An exposed β-strand poses a particular problem in recognition: its backbone offers hydrogen bonds to almost any extended peptide, so a partner must also suit the side chains around it. The site considered here lay on inositol 2-dehydrogenase/D-chiro-inositol 3-dehydrogenase from Novipirellula artificiosorum, of which the sequence may represent one domain. No experiments were performed; the structures were computed, and every outcome was a prediction.

The target sequence was: MGDQANAPANDKITLATIGNGKMMGGSHLPHFVNMPEIQVVAVCDVDTNRRDEAKRIVDQAYGNGDCETYVDYHDILARDDIDAVAIGTPGHWHV

The starting binder, a nanobody, was: QVQLVESGGGLVQPGGSLRLSCAASGIDIRDSWYGWYRQAPGKQRELVARSLDDGSAVYADSVKGRFTISRDNDKSTVYLQMNSLKPEDTAVYYCNILGRIESTTILITSWGQGTQVTVSS

Predicted structure:
């Protein structure tokens, strides 16, 4: 069963990442995209380089270009189709 | 099972006040991130207020000085105090909580079903 951005019979947990520093980009995000129960649909970072690299990791793992990028994490939280959020570094998201 | 039940909406005149409540069960709100969003007809859901880890809050520019987010840990309830209400505040208001279900970096988003706020004469 493939993709799940809505809730069909093959439900995956839709995930967005917020904060894509070294730990998130180097360990967590590659791990998430290899989990069959998770669909990473969005990545968020104020830093353009980290944001672009996070998108590249997801798109390459899925073989497409569908991952959306965000600068402001409130835009991720406003989406009603995201089931879970992974927080990369607490310091980046407290201000 | 996390459940969020919003209440406190209703019809109010411009300049009036309302206090929205979001009763949360199945989660310890002391360790959760919480916020209020709203959606007016034909518009995208937008941030109204959100707590930060340092105990402060972020507000949309359109509500700063008029709205205050807070919580009561003993009642497991999140609040939005809305003062000096304007017709443009008319929307369905949604409670949002990001809860940690285990010792993980993943937080589960939970939404209430919303409560209608209507500001008109």
């Amino acid at each position: 069963m493939g993709d799940q951005a809505n809730a069909p019979a093959n439900d995956k947990i839709t995930l967005a990442t917020i904060g894509n520093g070294k730990m998130m980009g180097g360990s967590h995000l590659p791990h998430f995209v290899n989990m069959p129960e998770i669909q990473v649909v969005a990545v968020c970072d104020v830093d353009t380089n980290r944001r672009d690299e996070a998108k590249r990791i997801v798109d390459q793992a899925y073989g497409n270009g569908d991952c959306e990028t965000y600068v402001d994490y409130h835009d991720i939280l406003a989406r009603d189709d995201i089931d879970a959020v992974a927080i990369g570094t607490p310091g980046h998201w407290h201000v | 099972q996390v459940q969020l039940v919003e209440s406190g909406g209703g019809l109010v005149q411009p300049g009036g006040s309302l206090r929205l409540s979001c009763a949360a069960s199945g989660i310890d709100i002391r360790d959760s991130w919480y916020g209020w969003y709203r959606q007016a007809p034909g518009k995208q859901r937008e941030l109204v207020a959100r707590s930060l880890d340092d105990g402060s809050a972020v507000y949309a520019d359109s509500v700063k000085g008029r709205f205050t987010i807070s919580r009561d840990n003993d009642k497991s309830t999140v609040y939005l105090q809305m003062n000096s209400l304007k017709p443009e505040d008319t929307a369905v208001y949604y409670c949002n909580i990001l809860g940690r279900i285990e010792s993980t970096t993943i937080l589960i988003t939970s939404w209430g079903q919303g409560t209608q706020v209507t500001v008109s004469s």

Residues were numbered sequentially along each chain, without an antibody scheme. The binder's CDR3 paired with the target's strand from Ala84 to Ile87 and the preceding Asp83. Its framework and CDR2 covered a helix bearing the target's His74, Leu77 and Ala78, while CDR1 and CDR2 reached the loop at Trp93 and His94. Each step mutated the working design, meaning the best so far, and was judged against it.

The first step was Leu107Val in CDR3, where the binder's leucine made a backbone hydrogen bond with the target's Val85 and rested against Ile87. The variant was predicted to bind much more loosely, and no reliable complex emerged. The shorter valine may have failed to reach Ile87.

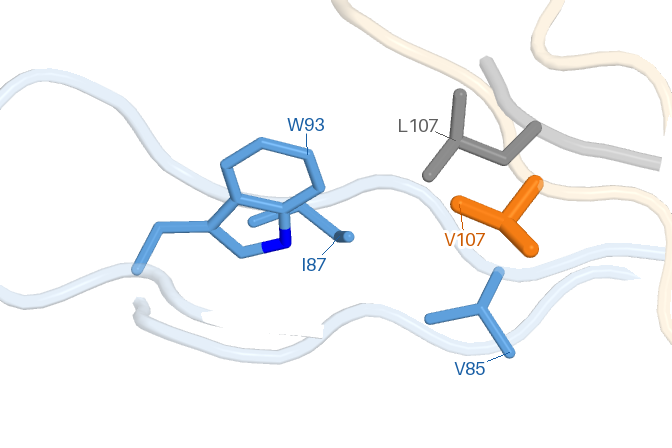
Leu107Val is shown near Val85, Ile87 and Trp93, with the old side chain gray, the new one orange and target residues blue. Only one of the repeated predictions is pictured each time, with dashes for its possible hydrogen bonds; some don't hold up in repeat predictions, and the text doesn't count them.

Next came Asp53Ser in CDR2, where the aspartate touched and hydrogen-bonded to the target's His94. With this mutation, binding was expected to weaken, and the binder's placement became uncertain. Losing that bond may have mattered in the starting arrangement, although it need not in others.

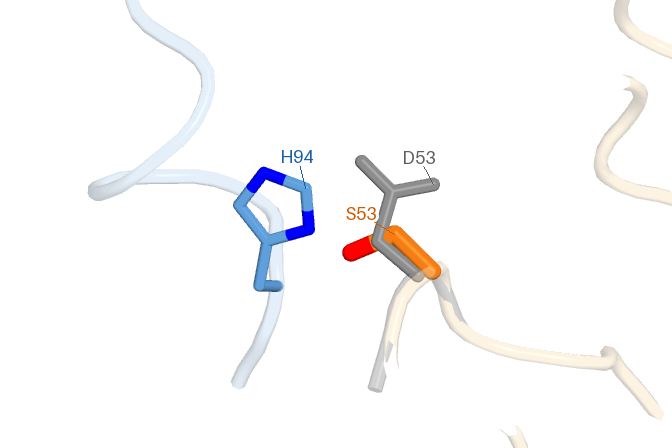
Asp53Ser, laid onto the earlier pose, is shown with the target's His94.

Thr105Val altered a CDR3 residue whose backbone bonded to the target's Ile87. The modelled interaction suffered greatly, leaving no dependable pose. Valine resembles threonine in shape but lacks its hydroxyl, which suggested a need for polarity at this end of the paired strand.

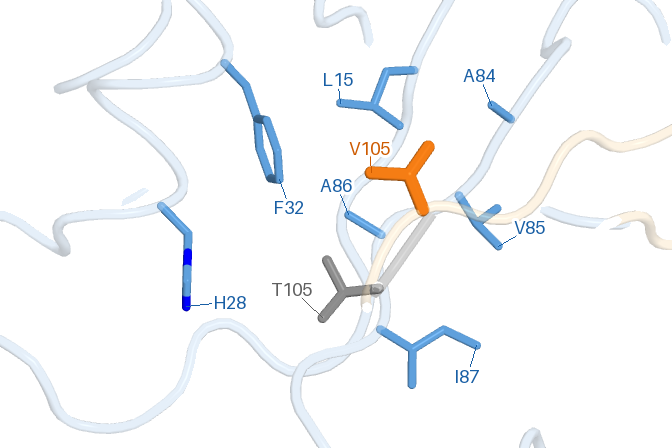
Thr105Val is shown with target residues including Phe32, Ala86 and Ile87.

Ile108Asp replaced a CDR3 side chain that only grazed the target's Asp83 and Ala84. It sharply reduced predicted binding, and no position could be assigned to the binder with confidence. A carboxylate beside Asp83 could be repelled, and aspartate also favors strand geometry less than isoleucine does.

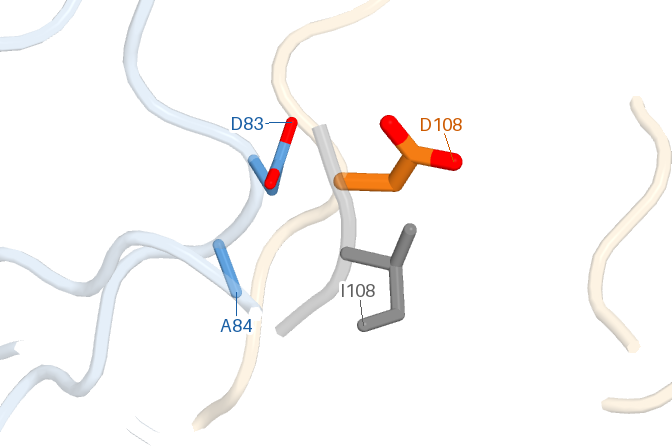
Ile108Asp is shown beside the target's Asp83 and Ala84.

Leu107Ala returned to the leucine that paired with the target's Val85 and covered Ile87. The computed verdict was far worse, again without a settled complex. Alanine and valine both retain the backbone bonding groups, so the two results pointed to a need for side-chain reach.

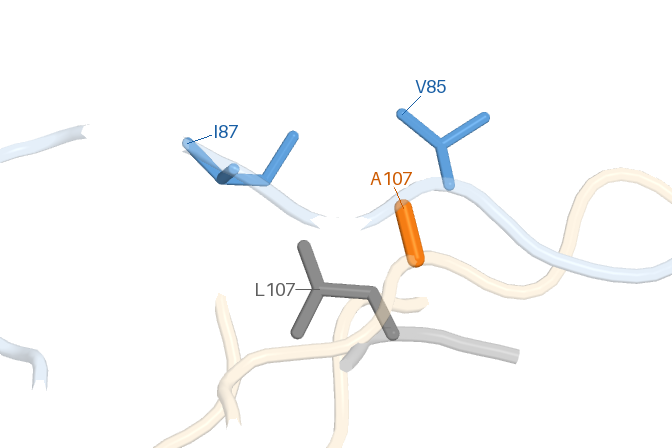
Leu107Ala is shown with the target's Val85 and Ile87.

The following step combined Arg50Lys, Asp53Lys and Ile106Leu. The binder's Arg50 had lain against the target's His74 and Leu77, Asp53 had bonded to His94, and Ile106 had touched Phe32 and Ala86. This variant was predicted to bind far less tightly and had no trustworthy pose. The charge reversal was the most drastic change, but its effect could not be separated from the others.

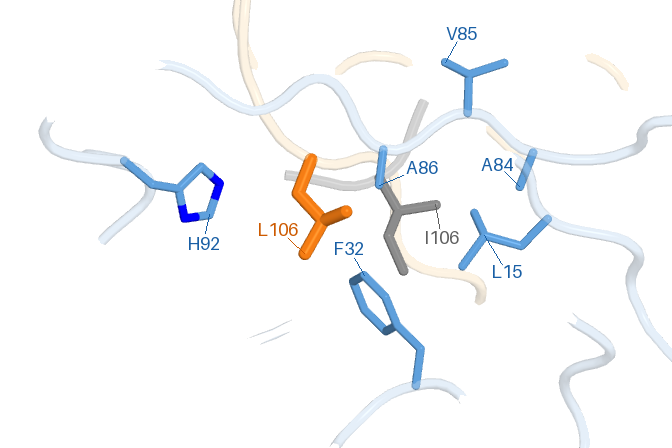
Ile106Leu is shown with target residues including Phe32 and Ala86.

Arg50Val, Leu52Ser and Ile108Val were introduced together. Besides the arginine over the target's helix, they replaced a leucine that brushed the target's Tyr73 and Trp93 and the isoleucine near Asp83 and Ala84. Binding was expected to weaken greatly, and the arrangement was left unresolved. Every side chain had shrunk, so a cumulative loss of packing was plausible.

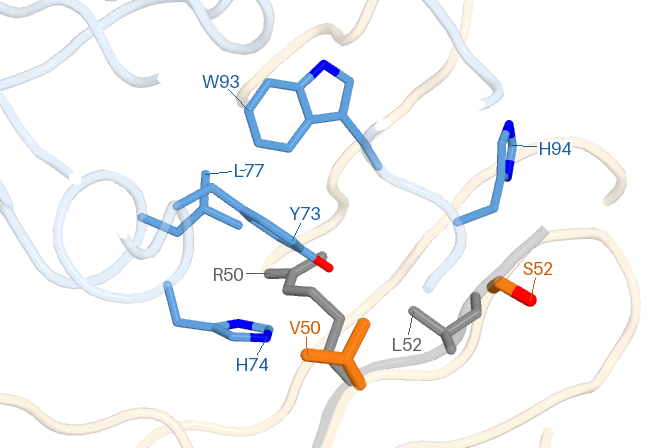
Arg50Val and Leu52Ser, laid onto the earlier pose, are shown with the target's Tyr73, His74, Leu77 and Trp93.

Thr109Leu changed a CDR3 residue that paired through its backbone with the target's Asp83, hydrogen-bonded to the main chain of Ile82 and Asp83, and touched Asp83 and Ala84. The predicted interaction suffered, and no credible pose was found. Leucine was probably too bulky or too nonpolar for this spot.

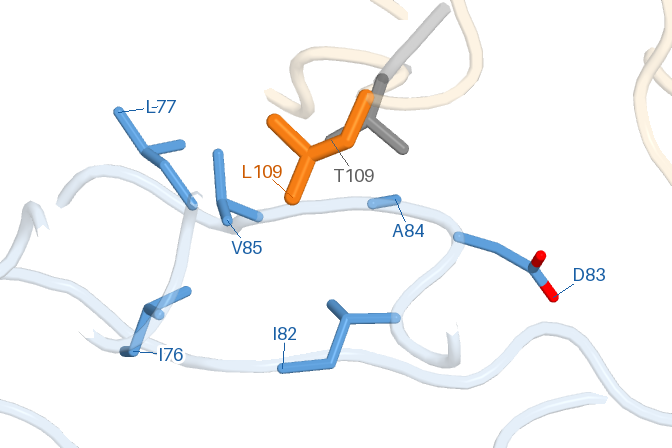
Thr109Leu is shown with the target's Ile82, Asp83 and Ala84.

Thr109Ser trimmed a methyl group from the same threonine beside the target's Ile82, Asp83 and Ala84. It boosted predicted binding and entered the working design. Serine kept the backbone pairing and contact with Asp83, but lost the other hydrogen bonds and the contact with Ala84. The contacts thus did not explain the gain, though a small polar residue may simply have fitted more easily.

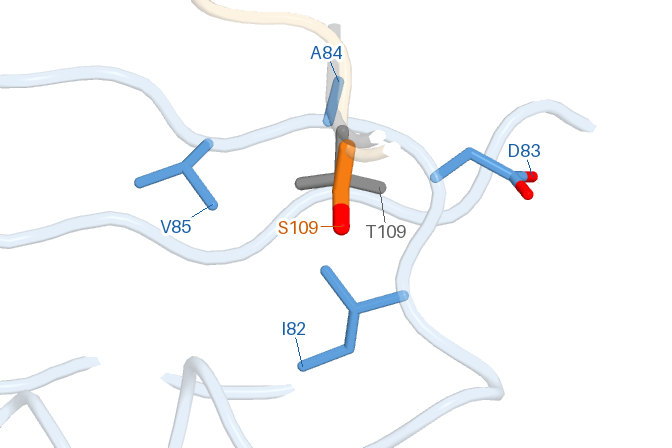
Thr109Ser is shown with the target's Ile82, Asp83 and Ala84.

Asp53Glu, Val58Ile and Leu98Phe came next. In the working design, the binder's Asp53 now only skimmed the target's His92, Val58 in CDR2 touched His74, and Leu98 in CDR3 touched Val85. The combination was computed to be better and was carried forward. The binder shifted: Glu53 had no steady partner, Ile58 stayed on His74, and Phe98 spread across Leu77, Ile82, Ala84 and Val85. The binder's Thr105 also gained a hydrogen bond to the Ile87 backbone. Broader nonpolar contact may have helped, but no mutation was tested separately.

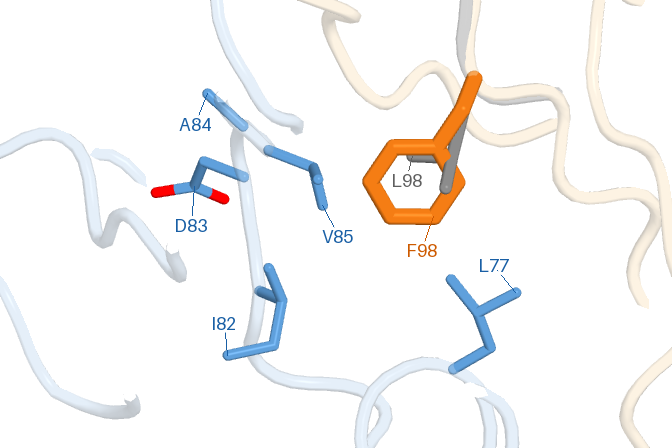
Leu98Phe, with the old binder laid onto the new pose, is shown with the target's Leu77, Ile82, Ala84 and Val85.

Arg50Leu was then made alone, at an arginine that leaned on the target's Leu77. The variant was predicted to bind much more loosely. Leucine still touched Leu77, but the binder moved, separating its Leu52 from His74 and breaking the newly gained bond from Thr105 to Ile87. The cost seemed to lie in this rearrangement more than in the local contact.

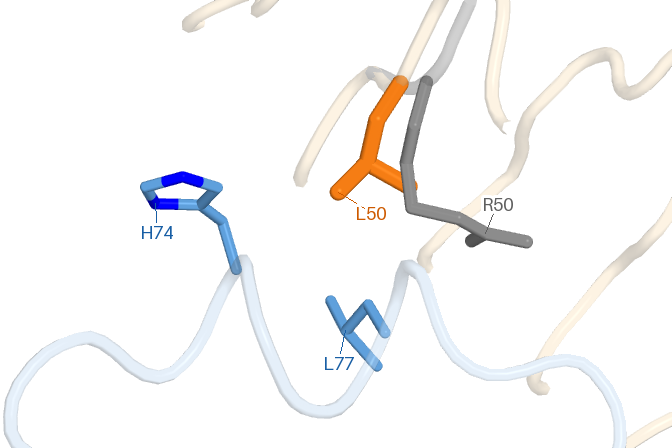
Arg50Leu is shown with the target's His74 and Leu77.

Phe98Leu, Thr105Asn and Leu107Tyr together revised CDR3. Phe98 had covered the patch from the target's Leu77 to Val85, Thr105 had bonded to Ile87 and touched it and His92, and Leu107 had paired with Val85 and touched Ile87. Binding was expected to improve, and all three were kept. Leu98 retained Leu77 and Val85, Asn105 preserved the hydrogen bonds to Ile87, and Tyr107 kept its pairing while covering both Val85 and Ile87.

As the pose shifted, the binder's Arg45 formed a salt bridge with the target's Asp80, and its Tyr37 exchanged a hydrogen bond to Leu77 for packing against Leu77 and Ala78. Its Trp33 left Ile18 and Leu77. The result fitted a preference for polarity at 105 and bulk at 107, without isolating either.

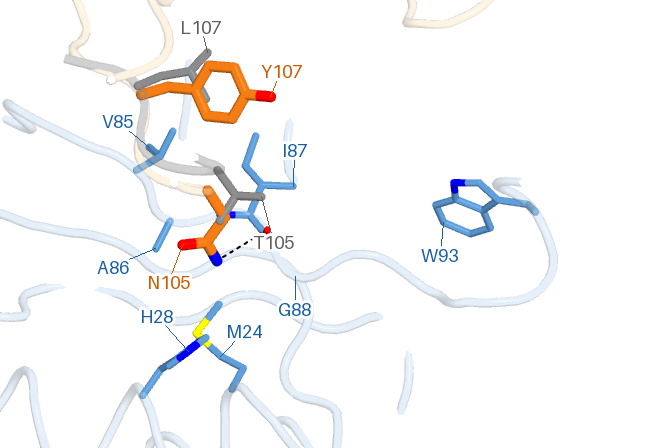
Thr105Asn and Leu107Tyr are shown with target residues including Val85, Ile87 and Trp93.

Leu98Tyr enlarged the residue lying against the target's Leu77 and Val85. The modelled interaction suffered badly. Tyrosine touched the same residues, but the binder shifted. Its Trp33 regained Leu77 and its Ser109 met Asp83, while framework residues Tyr37, Leu47 and Trp111 lost contact with Leu77, His74 and Ala78, respectively. Since phenylalanine had been accommodated earlier, the hydroxyl may have suited this nonpolar patch poorly, although the surrounding sequence also differed.

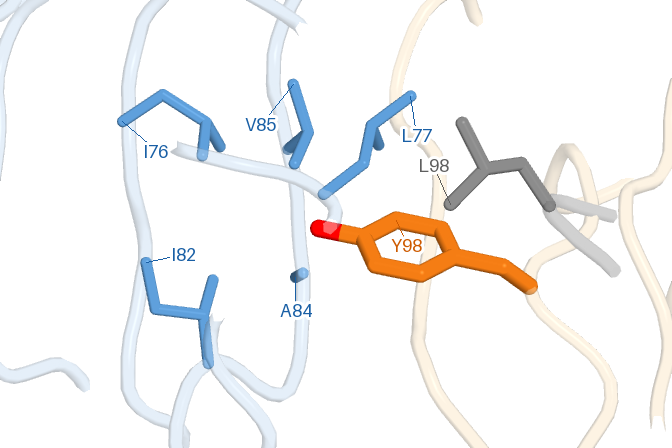
Leu98Tyr is shown with target residues including Leu77, Ile82 and Val85.

Glu53Thr, Tyr107His and Ile108His formed the next step. Glu53 had grazed the target's Trp93 and His94, Tyr107 had covered Val85 and Ile87, and Ile108 had brushed Asp83 and Ala84. Together they greatly reduced predicted binding. Thr53 found no lasting partner, His108 remained marginal, and His107 kept its backbone bond and Ile87 contact but no longer covered Val85. In the shifted pose, the binder's Arg45 and Trp111 lost packing against Asp80 and Ala78. A more polar CDR3 strand may have seated less well, but the blame could not be apportioned.

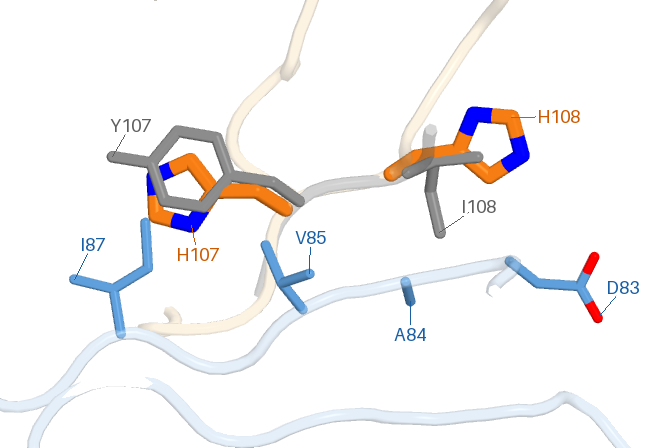
Tyr107His and Ile108His are shown with the target's Asp83, Ala84, Val85 and Ile87.

Arg50Phe, Glu53Asp and Ile106Thr changed the arginine over the target's His74 and Leu77, the glutamate near Trp93 and His94, and the isoleucine against Phe32. The computed result was far worse, with no secure placement. Threonine would offer Phe32 less nonpolar surface, and phenylalanine might crowd the helix, but neither idea was tested alone.

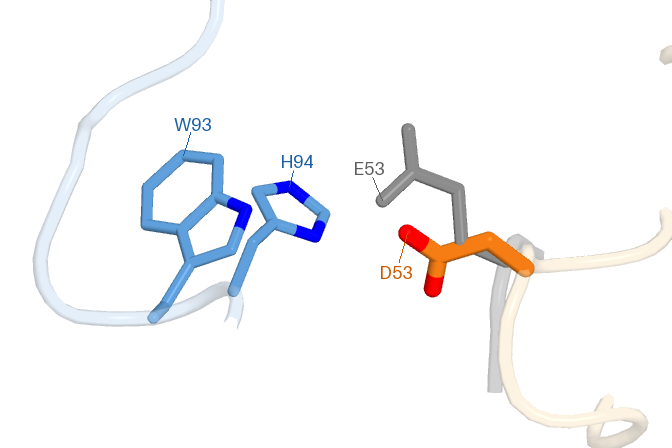
Glu53Asp, laid onto the earlier pose, is shown with the target's Trp93 and His94.

Arg50Leu was tried again, with the arginine now resting on the target's His74 and Leu77. This variant was predicted to bind more tightly and became the working design. Leucine only lightly touched Tyr73, His74 and Leu77, while the binder's Trp33 gained contact with Leu77. The same mutation had been costly before the changes at 98, 105 and 107. The revised CDR3 may have held the pose well enough for a smaller residue to make room for the tryptophan.

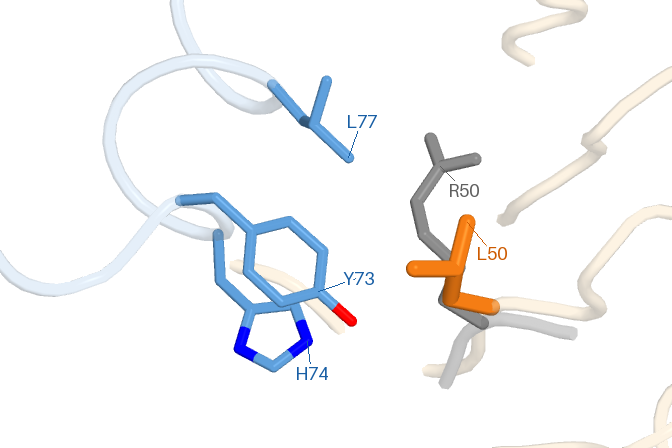
Arg50Leu is shown with the target's Tyr73, His74 and Leu77.

That design was the best overall, with a confidently modelled interface and far better predicted binding than the start. It carried Arg50Leu, Asp53Glu, Val58Ile, Thr105Asn, Leu107Tyr and Thr109Ser, position 98 having returned to leucine.

Its sequence was: QVQLVESGGGLVQPGGSLRLSCAASGIDIRDSWYGWYRQAPGKQRELVALSLEDGSAIYADSVKGRFTISRDNDKSTVYLQMNSLKPEDTAVYYCNILGRIESTNIYISSWGQGTQVTVSS

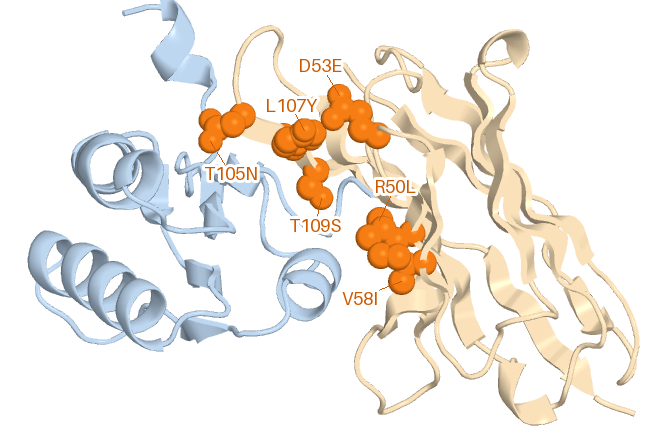
The final complex is shown with the target pale blue, the binder pale orange and side chains differing from the start as orange spheres.

The predictions favored a binder whose CDR3 paired through positions 105, 107 and 109 with the target's Ile87, Val85 and Asp83. That strand did best with a polar residue at 105, a large hydrophobic or aromatic one at 107 and a small polar one at 109, with isoleucine retained at 108 and, facing Phe32, at 106. The target's helix was best covered by the binder's Trp33, Tyr37, Leu47, Ile58, Leu98 and Trp111, with Arg45 opposite the target's Asp80. The predictions argued against valine at 105, short side chains at 107, aspartate at 108, leucine at 109 and tyrosine at 98, and they favored leucine at 50 only once CDR3 had been revised.